The binder covers a patch of strands, loops and a short helical stretch on a jacalin-type lectin domain-containing protein from Sistotremastrum. It is a minibinder of 63 residues in three helices. All structures and outcomes here are computed predictions, and none has been measured.

The target's sequence is: MSELSGIFEYQPLPPNHSIYARFNIGSLSFEYTGSISSHSGNNIPLSSQYATVYFNNFGELIGQSTFQGTIGTIDRLTVEIKLSSGVLIRALLSSTYFPAAEIGGVGSWRLIQSSGTSIHSQAPED

The starting binder's sequence is: NESYESSKEKMKKNFEIIVKVLKQAKEEDEEEYEKILDVLEEFLESTDDEEDKELLKYLKKLR

Predicted complex (target, then binder):
Amino acid sequence: MSELSGIFEYQPLPPNHSIYARFNIGSLSFEYTGSISSHSGNNIPLSSQYATVYFNNFGELIGQSTFQGTIGTIDRLTVEIKLSSGVLIRALLSSTYFPAAEIGGVGSWRLIQSSGTSIHSQAPED
Amino acid sequence: NESYESSKEKMKKNFEIIVKVLKQAKEEDEEEYEKILDVLEEFLESTDDEEDKELLKYLKKLR
Repeated sequence: MSELSGIFEYQPLPPNHSIYARFNIGSLSFEYTGSISSHSGNNIPLSSQYATVYFNNFGELIGQSTFQGTIGTIDRLTVEIKLSSGVLIRALLSSTYFPAAEIGGVGSWRLIQSSGTSIHSQAPED
Repeated sequence: NESYESSKEKMKKNFEIIVKVLKQAKEEDEEEYEKILDVLEEFLESTDDEEDKELLKYLKKLR
């Protein structure tokens, strides 16, 4: 079981209806973008700078997979997203999130190189 | 779940995706490419996963 640190974003409102996560090993980035097709509960957007992906091999961070998860689980401070590949994305929230959201959908990984030292040579992140 | 042959083909496609990104990194900045390879290989040397071991072998051939 391996892990990488990263970020998580939940944007359930139009036009996005999505989740996004990005994890890094050096300047190599593994981005997951998921389209929400099943949703109940809270629809207030959020982001976390404290996400972790748990995986067995790098092949699990490539290609398409379905996801399901909860935003605001346990102590109202946790996001847990499970991918059909067996990958787990977990994120910590800076404030309580209630009521919880239950989400599901389909997404895909994208592998990119990001230059951590060049401030003006890259497109804005947000 | 797919058959063993399908899983091996998927693994090979995944390696090709990783290699494609690494080649693009090399074209943009060869020094950064070497840093990416160093960090990735160090990560892969600590794993017991069979697919990641095959990836490590493949990456070492690129050097």

Each candidate edits the best design so far, which at first is the starting binder.

Is the pair p.Leu40Ile and p.Glu51Asn a favourable change for binding? No, it is predicted to be unfavourable. Binder Leu40, in the second helix, rests against target Ile25 and Phe58, while binder Glu51, in the third, hydrogen-bonds to target Asn57. The candidate cannot be placed reliably on the target, so its new contacts are unknown. Either the earlier branching of isoleucine or the shorter reach of asparagine could be responsible.

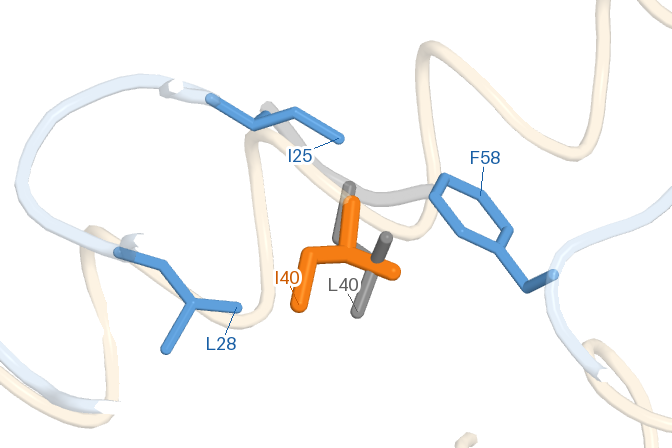
The p.Leu40Ile edit beside target Ile25, Leu28 and Phe58, with the old side chain gray, the new one orange and target residues blue. In every panel, a dashed line is a polar contact in that particular model; only those that persist from model to model count as bonds in the text.

Is the p.Asn14Arg candidate expected to keep, gain or lose binding? It is likely to lose binding. Binder Asn14, in the first helix, lies against target Gly59 and Ile62. With arginine there, no dependable bound arrangement emerges. A long, charged side chain may be hard to accommodate so near the target's backbone.

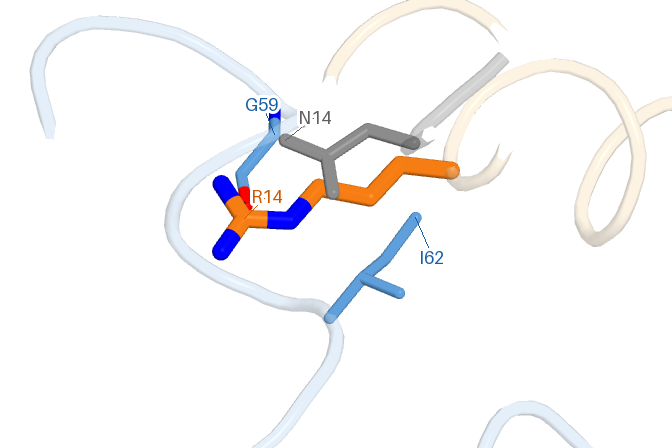
The p.Asn14Arg edit with target Gly59 and Ile62.

Is p.Glu51His an upgrade over the best design so far? No, the prediction is a sideways move. Histidine still touches target Asn57 but gives up the hydrogen bond that glutamate makes. That bond therefore seems dispensable, and Glu51 stays.

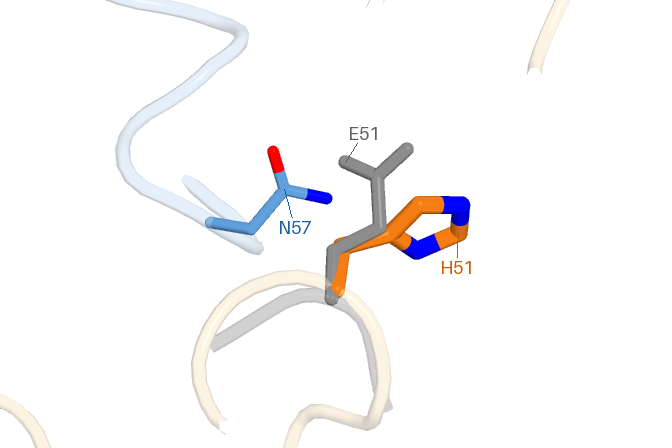
The p.Glu51His edit with target Asn57.

Do p.Ala25Ile, p.Ile36Thr and p.Asp49Asn together compromise binding? No, they bring a large predicted improvement, and all three are carried forward. In the first helix, alanine reaches only target Gln113, whereas isoleucine also meets Ser27 and Leu28. In the second, Thr36 keeps its predecessor's contact with target Leu28, adds Gly26 and hydrogen-bonds to the backbone of Ser27. In the binder's loop, Asn49 stays beside target Asn57 but loses the hydrogen bond to it and the contact with Asn56. Binder Ile17 also shifts from target Ile62 to Leu111. Fuller packing and a hydroxyl paired with exposed backbone are plausible gains, though no single edit can be credited.

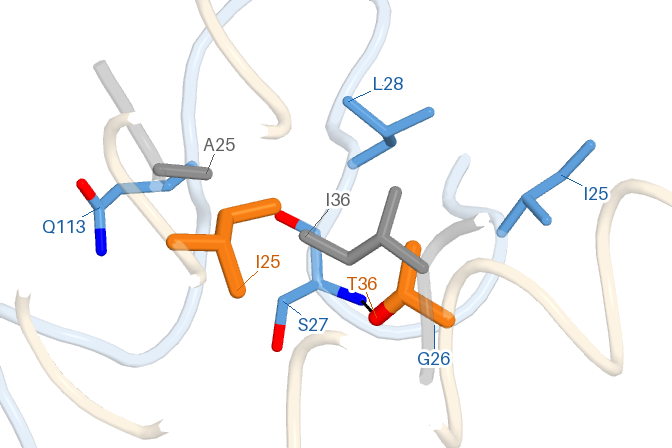
The p.Ile36Thr and p.Ala25Ile edits with target Ile25, Gly26, Ser27, Leu28 and Gln113.

Should p.Leu22Phe bind worse than the best design so far? Yes, it is predicted to be far worse. Both side chains at this first-helix position touch target Leu28. With phenylalanine, however, binder Ile17 loses target Leu111 and binder Val21 loses Leu28 and Ile112, while binder Asn14 and Phe15 gain contact with target Gly59. The bulky ring may tilt the helix away from its hydrophobic partners.

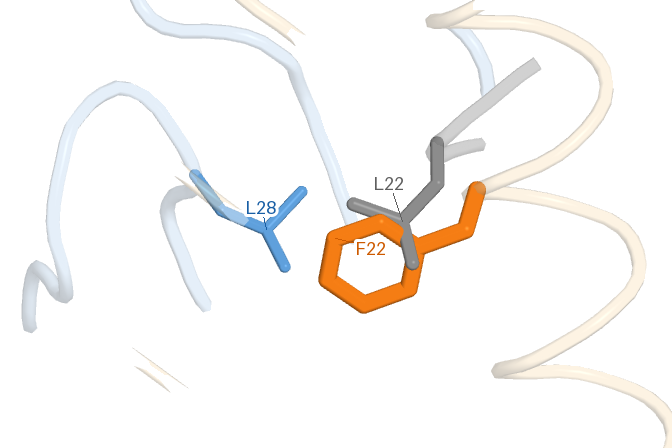
The p.Leu22Phe edit with target Leu28.

Is the combination of p.Ile25Phe, p.Glu28Asn and p.Asp52Glu favourable? It is predicted to be neutral, and is not kept. Binder Phe25 gives up target Ser27 but reaches Ile112 and Ile119. Binder Asn28, in the same helix, preserves the hydrogen bond to target Gln113 and also touches Ile119. In the third helix, Glu52 hydrogen-bonds to target Ser2 instead of the Phe58 backbone. Binder Met11 and Asn14 gain contacts, while Ile17 and Val21 lose hydrophobic ones, so gains and losses may cancel.

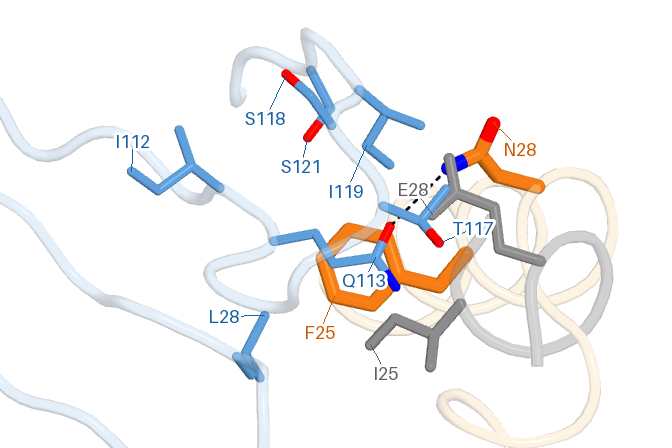
The p.Ile25Phe and p.Glu28Asn edits with target Leu28, Ile112, Gln113 and Ile119.

What is expected of p.Ile17Gly: binding kept, gained or lost? A large loss is likely. Binder Ile17 sits against target Leu111, which glycine scarcely reaches. The edit removes a hydrophobic contact and may also loosen the first helix, since glycine has a low helical propensity.

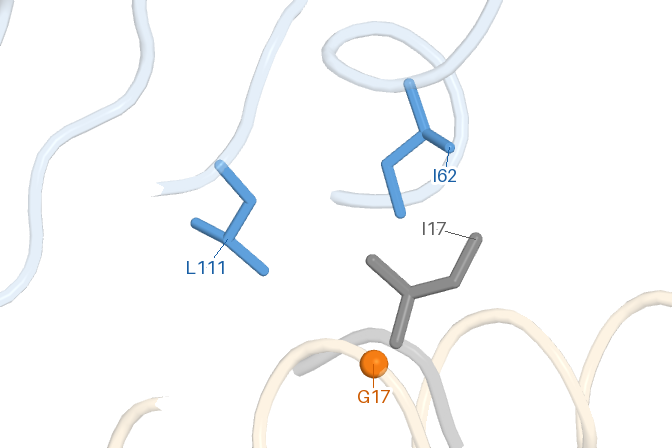
The p.Ile17Gly edit with target Ile62 and Leu111.

Would p.Gln24Lys be an upgrade? Yes, it is a predicted upgrade, and it joins the best design so far. Glutamine and lysine alike only graze target Gln113 from the first helix, so the contacts do not explain the gain. An effect on the binder's own charge balance is possible.

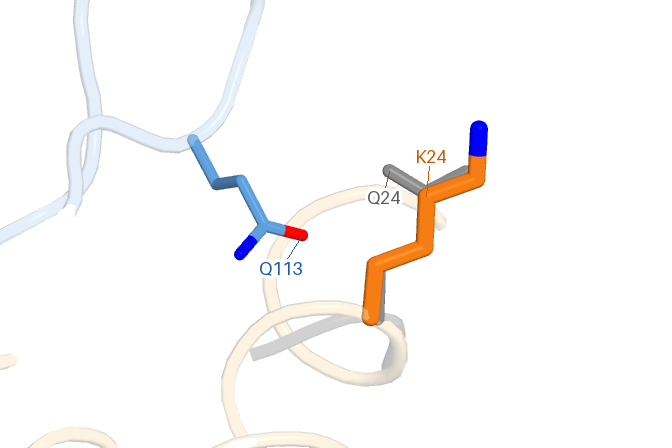
The p.Gln24Lys edit with target Gln113.

Does p.Glu32Leu compromise binding? Yes, the prediction is much worse. Binder Glu32, in the second helix, hydrogen-bonds to target Ser27. Leucine keeps the contact but cannot form the bond, although binder Thr36 gains one to that serine. Losing a polar partner might matter here, but the contacts alone do not establish the cause.

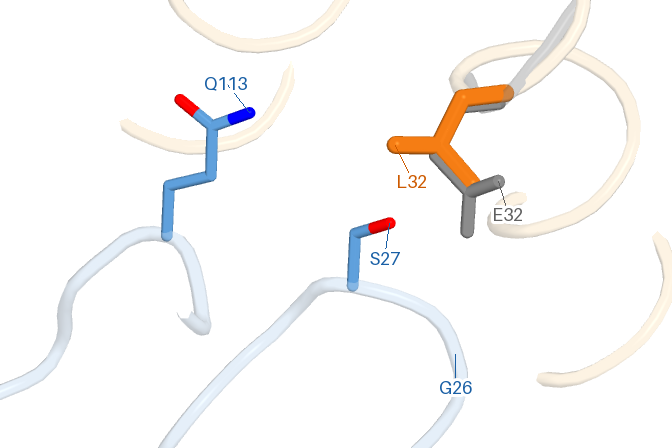
The p.Glu32Leu edit with target Gly26, Ser27 and Gln113.

Should a candidate with both p.Glu28Gly and p.Glu32Leu bind worse? No, it is predicted to bind better, and both edits are carried forward. Binder Gly28 gives up glutamate's hydrogen bond to target Gln113 and has no lasting target contact, while Leu32 again lies against target Ser27. The only difference from the previous candidate is glycine, so the lost Ser27 bond cannot be the whole story. Glycine may give the first helix room or flexibility that lets leucine settle. It is not tested alone, and the contacts leave the gain unexplained.

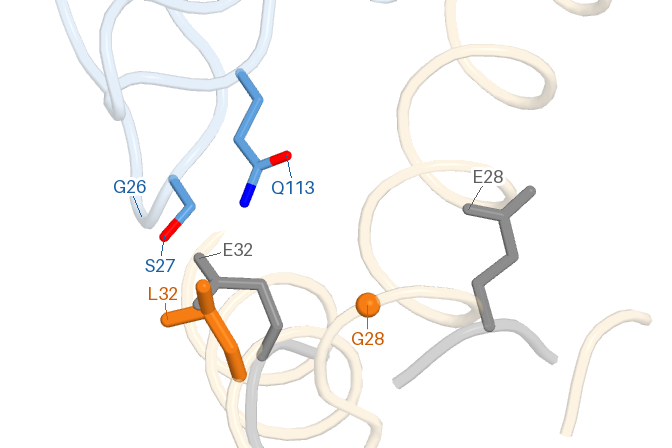
The p.Glu32Leu and p.Glu28Gly edits with target Gly26, Ser27 and Gln113.

Is p.Phe43Met a favourable change? No, it is predicted to be strongly unfavourable. From the second helix, binder Phe43 nestles among target Ser2, Leu4, Ile25, Phe55 and Phe58. With methionine, the binder has no trustworthy placement. A flexible hydrophobic chain apparently cannot replace a broad, rigid ring in this partly aromatic site.

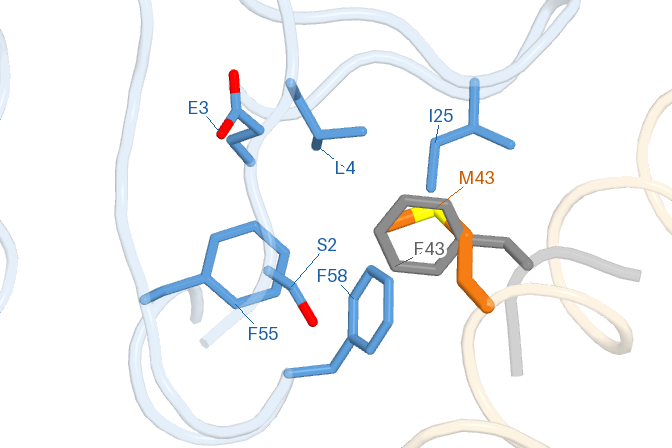
The p.Phe43Met edit with target Ser2, Leu4, Ile25, Phe55 and Phe58.

Are p.Asn14Arg and p.Gly28Gln together expected to keep, gain or lose binding? They are likely to lose a great deal. Binder Asn14 now touches only target Ile62. Arginine hydrogen-bonds to the backbone of both Gly59 and Ile62, and binder Gln28 restores a bond to target Gln113. Yet binder Val21 loses target Ile112, Leu40 loses Ile25 and Asn49 loses Asn57. The added hydrogen bonds may come at the expense of the wider fit, and either edit could contribute.

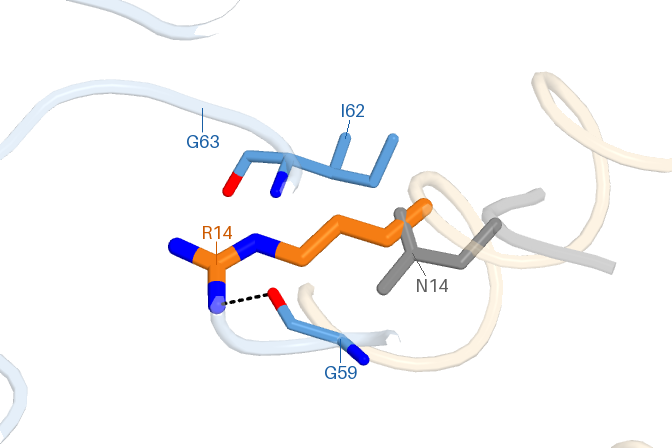
The p.Asn14Arg edit with target Gly59, Ile62 and Gly63.

Do p.Glu9Ala, p.Leu40Glu and p.Glu51Asp make an upgrade? No, they make a large predicted downgrade. Binder Glu9, in the first helix, has no stable target contact, Leu40 meets target Ile25 and Phe58, and Glu51 touches target Asn57. The candidate's position on the target is too uncertain to read new contacts. A carboxylate against hydrophobic side chains makes Glu40 the natural suspect, but its effect is not isolated.

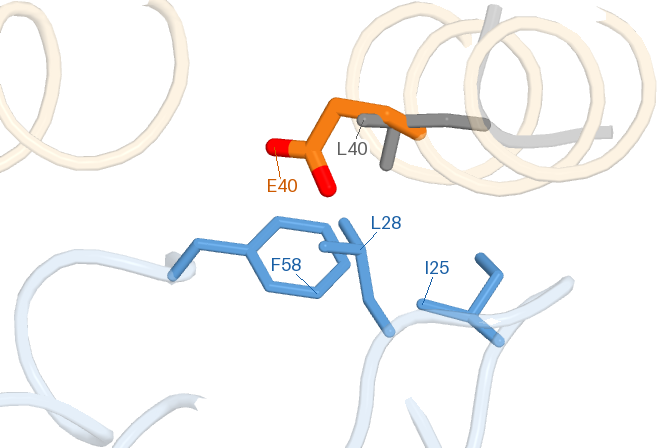
The p.Leu40Glu edit, overlaid on the earlier design's pose, with target Ile25, Leu28 and Phe58.

Is binding compromised by p.Asn14Lys with p.Asn49Thr? Yes, severely, according to the prediction. Binder Lys14 keeps target Ile62 and adds a hydrogen bond to the Gly59 backbone. Binder Asn49 by now touches target Asn56 and Asn57 and hydrogen-bonds to the Asn56 backbone, whereas threonine keeps only a simple contact with Asn56. Binder Thr36 also loses target Gly26 while gaining a bond to Ser27. Both the long cation and the weakened loop contact could be costly.

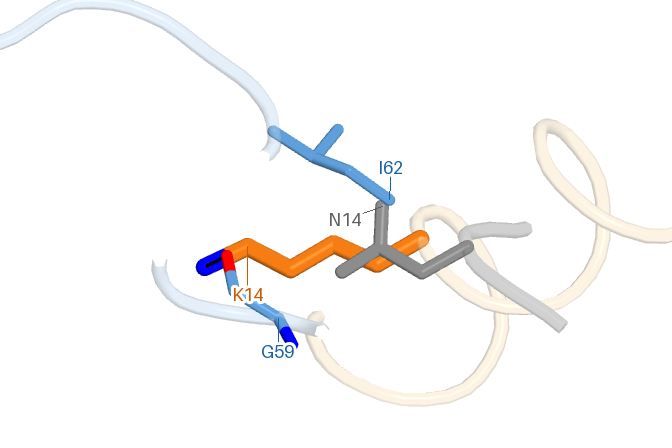
The p.Asn14Lys edit with target Gly59 and Ile62.

Should p.Asn14Arg, p.Phe43Met and p.Asp52Met together bind worse than the best design so far? Yes, far worse in the prediction. These edits replace the asparagine beside target Ile62, the ring beside target Phe55 and Phe58, and the aspartate that hydrogen-bonds to the Phe58 backbone. No reliable complex results. The first two edits each fare poorly alone, so little can be concluded about Met52, although methionine cannot reproduce aspartate's bond.

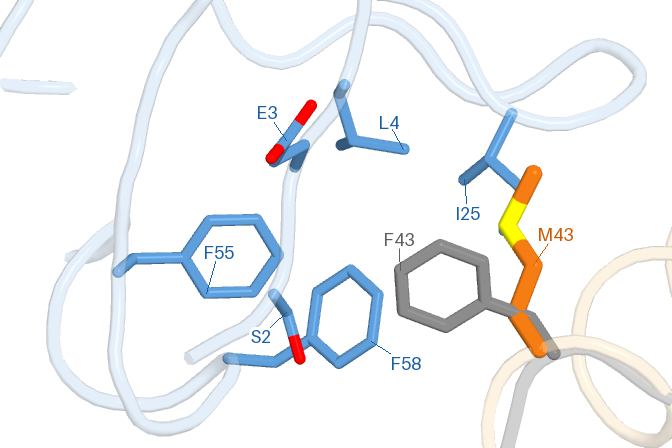
The p.Phe43Met edit, overlaid on the earlier design's pose, with target Leu4, Ile25, Phe55 and Phe58.

Is p.Asn14Arg alone favourable in the current background? No, it is predicted to be very unfavourable. Arginine keeps asparagine's contact with target Ile62 and adds Gly59, so lost contacts do not explain the result. It does show that this edit needs no partner to lower the prediction, perhaps because its size or charge suits the site poorly.

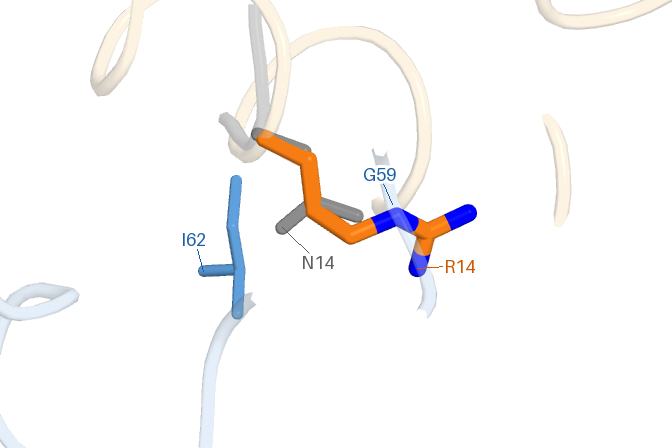
The p.Asn14Arg edit with target Gly59 and Ile62.

Is a candidate carrying p.Glu9Ala and p.Asn49Glu expected to keep, gain or lose binding? It is likely to lose heavily. Binder position 9 has no lasting target contact with either side chain. Binder Glu49 still touches target Asn56 but loses Asn57 and the backbone hydrogen bond, much as threonine does. This points to the loop edit, though an indirect effect of Ala9 cannot be excluded.

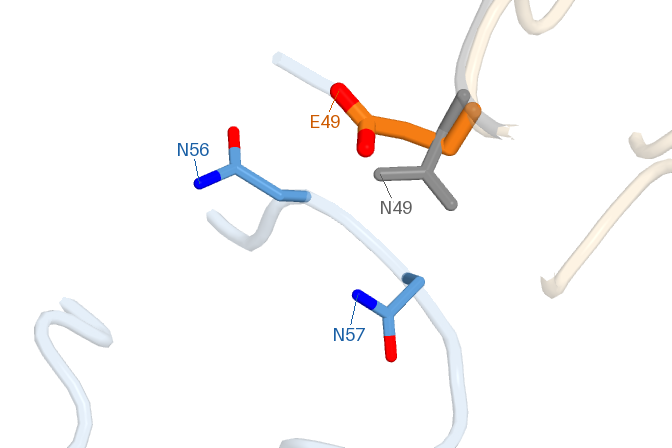
The p.Asn49Glu edit with target Asn56 and Asn57.

Is p.Ser7Tyr with p.Asn14Arg an upgrade? No, a steep downgrade is predicted. Neither serine nor tyrosine at position 7, early in the first helix, engages the target consistently. Binder Arg14 touches target Gly59 instead of Ile62, and binder Leu40 loses target Ile25. Arginine alone is already costly, so tyrosine's share is unknown.

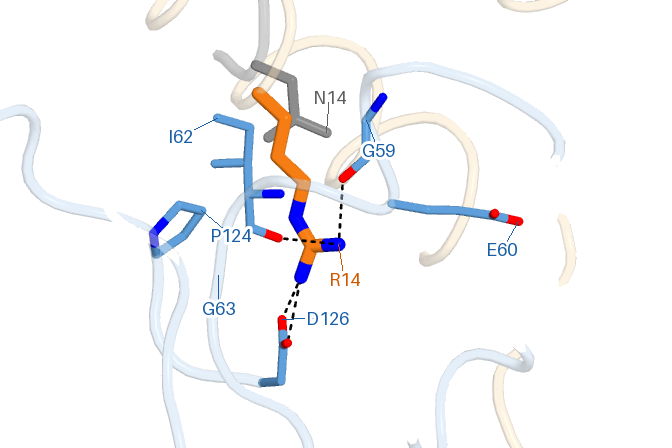
The p.Asn14Arg edit with target Gly59, Glu60, Ile62 and Gly63.

The best design overall carries p.Gln24Lys, p.Ala25Ile, p.Glu28Gly, p.Glu32Leu, p.Ile36Thr and p.Asp49Asn. It is predicted to bind far better than the starting binder, and its interface is modelled with confidence.

Its sequence is: NESYESSKEKMKKNFEIIVKVLKKIKEGDEELYEKTLDVLEEFLESTDNEEDKELLKYLKKLR

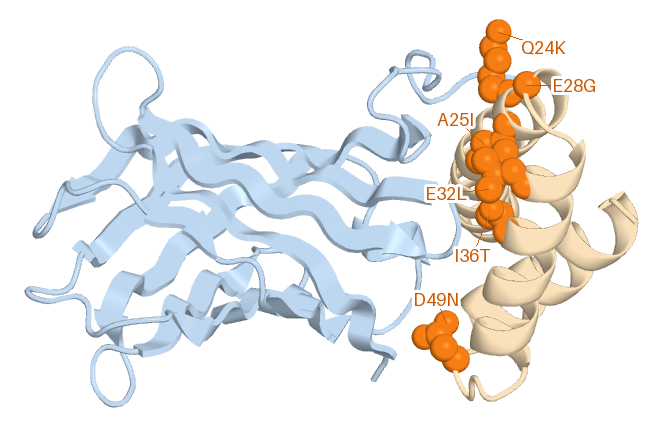
The whole final complex, with the target pale blue, the binder pale orange and side chains that differ from the start as orange spheres.

For this target, the predictions favour well-fitted hydrophobic side chains bordered by compact polar ones. The binder's second helix supplies an aromatic ring at position 43 for target Leu4, Ile25, Phe55 and Phe58, with leucine at 40 alongside. Its first helix covers target Leu28, Leu111 and Ile112 with the aliphatic side chains of Ile17, Ile18, Val21 and Leu22.

Around these, the favoured binder has Thr36 bonded to the backbone of target Ser27, Asn49 to that of Asn56 and Asp52 to that of Phe58. Binder Ile25, Thr36 and Asn49 are supported as a group, Leu32 only alongside Gly28, and Lys24 for reasons the contacts do not reveal. Position 51 tolerates histidine.

The predictions argue against methionine at binder position 43, glycine at 17, phenylalanine at 22 and arginine at 14. Less certainly, because other edits accompany them, they disfavour lysine at 14, isoleucine or glutamate at 40, and threonine or glutamate at 49. Extra hydrogen bonds are no guarantee of better predicted binding, particularly when existing hydrophobic contacts slip.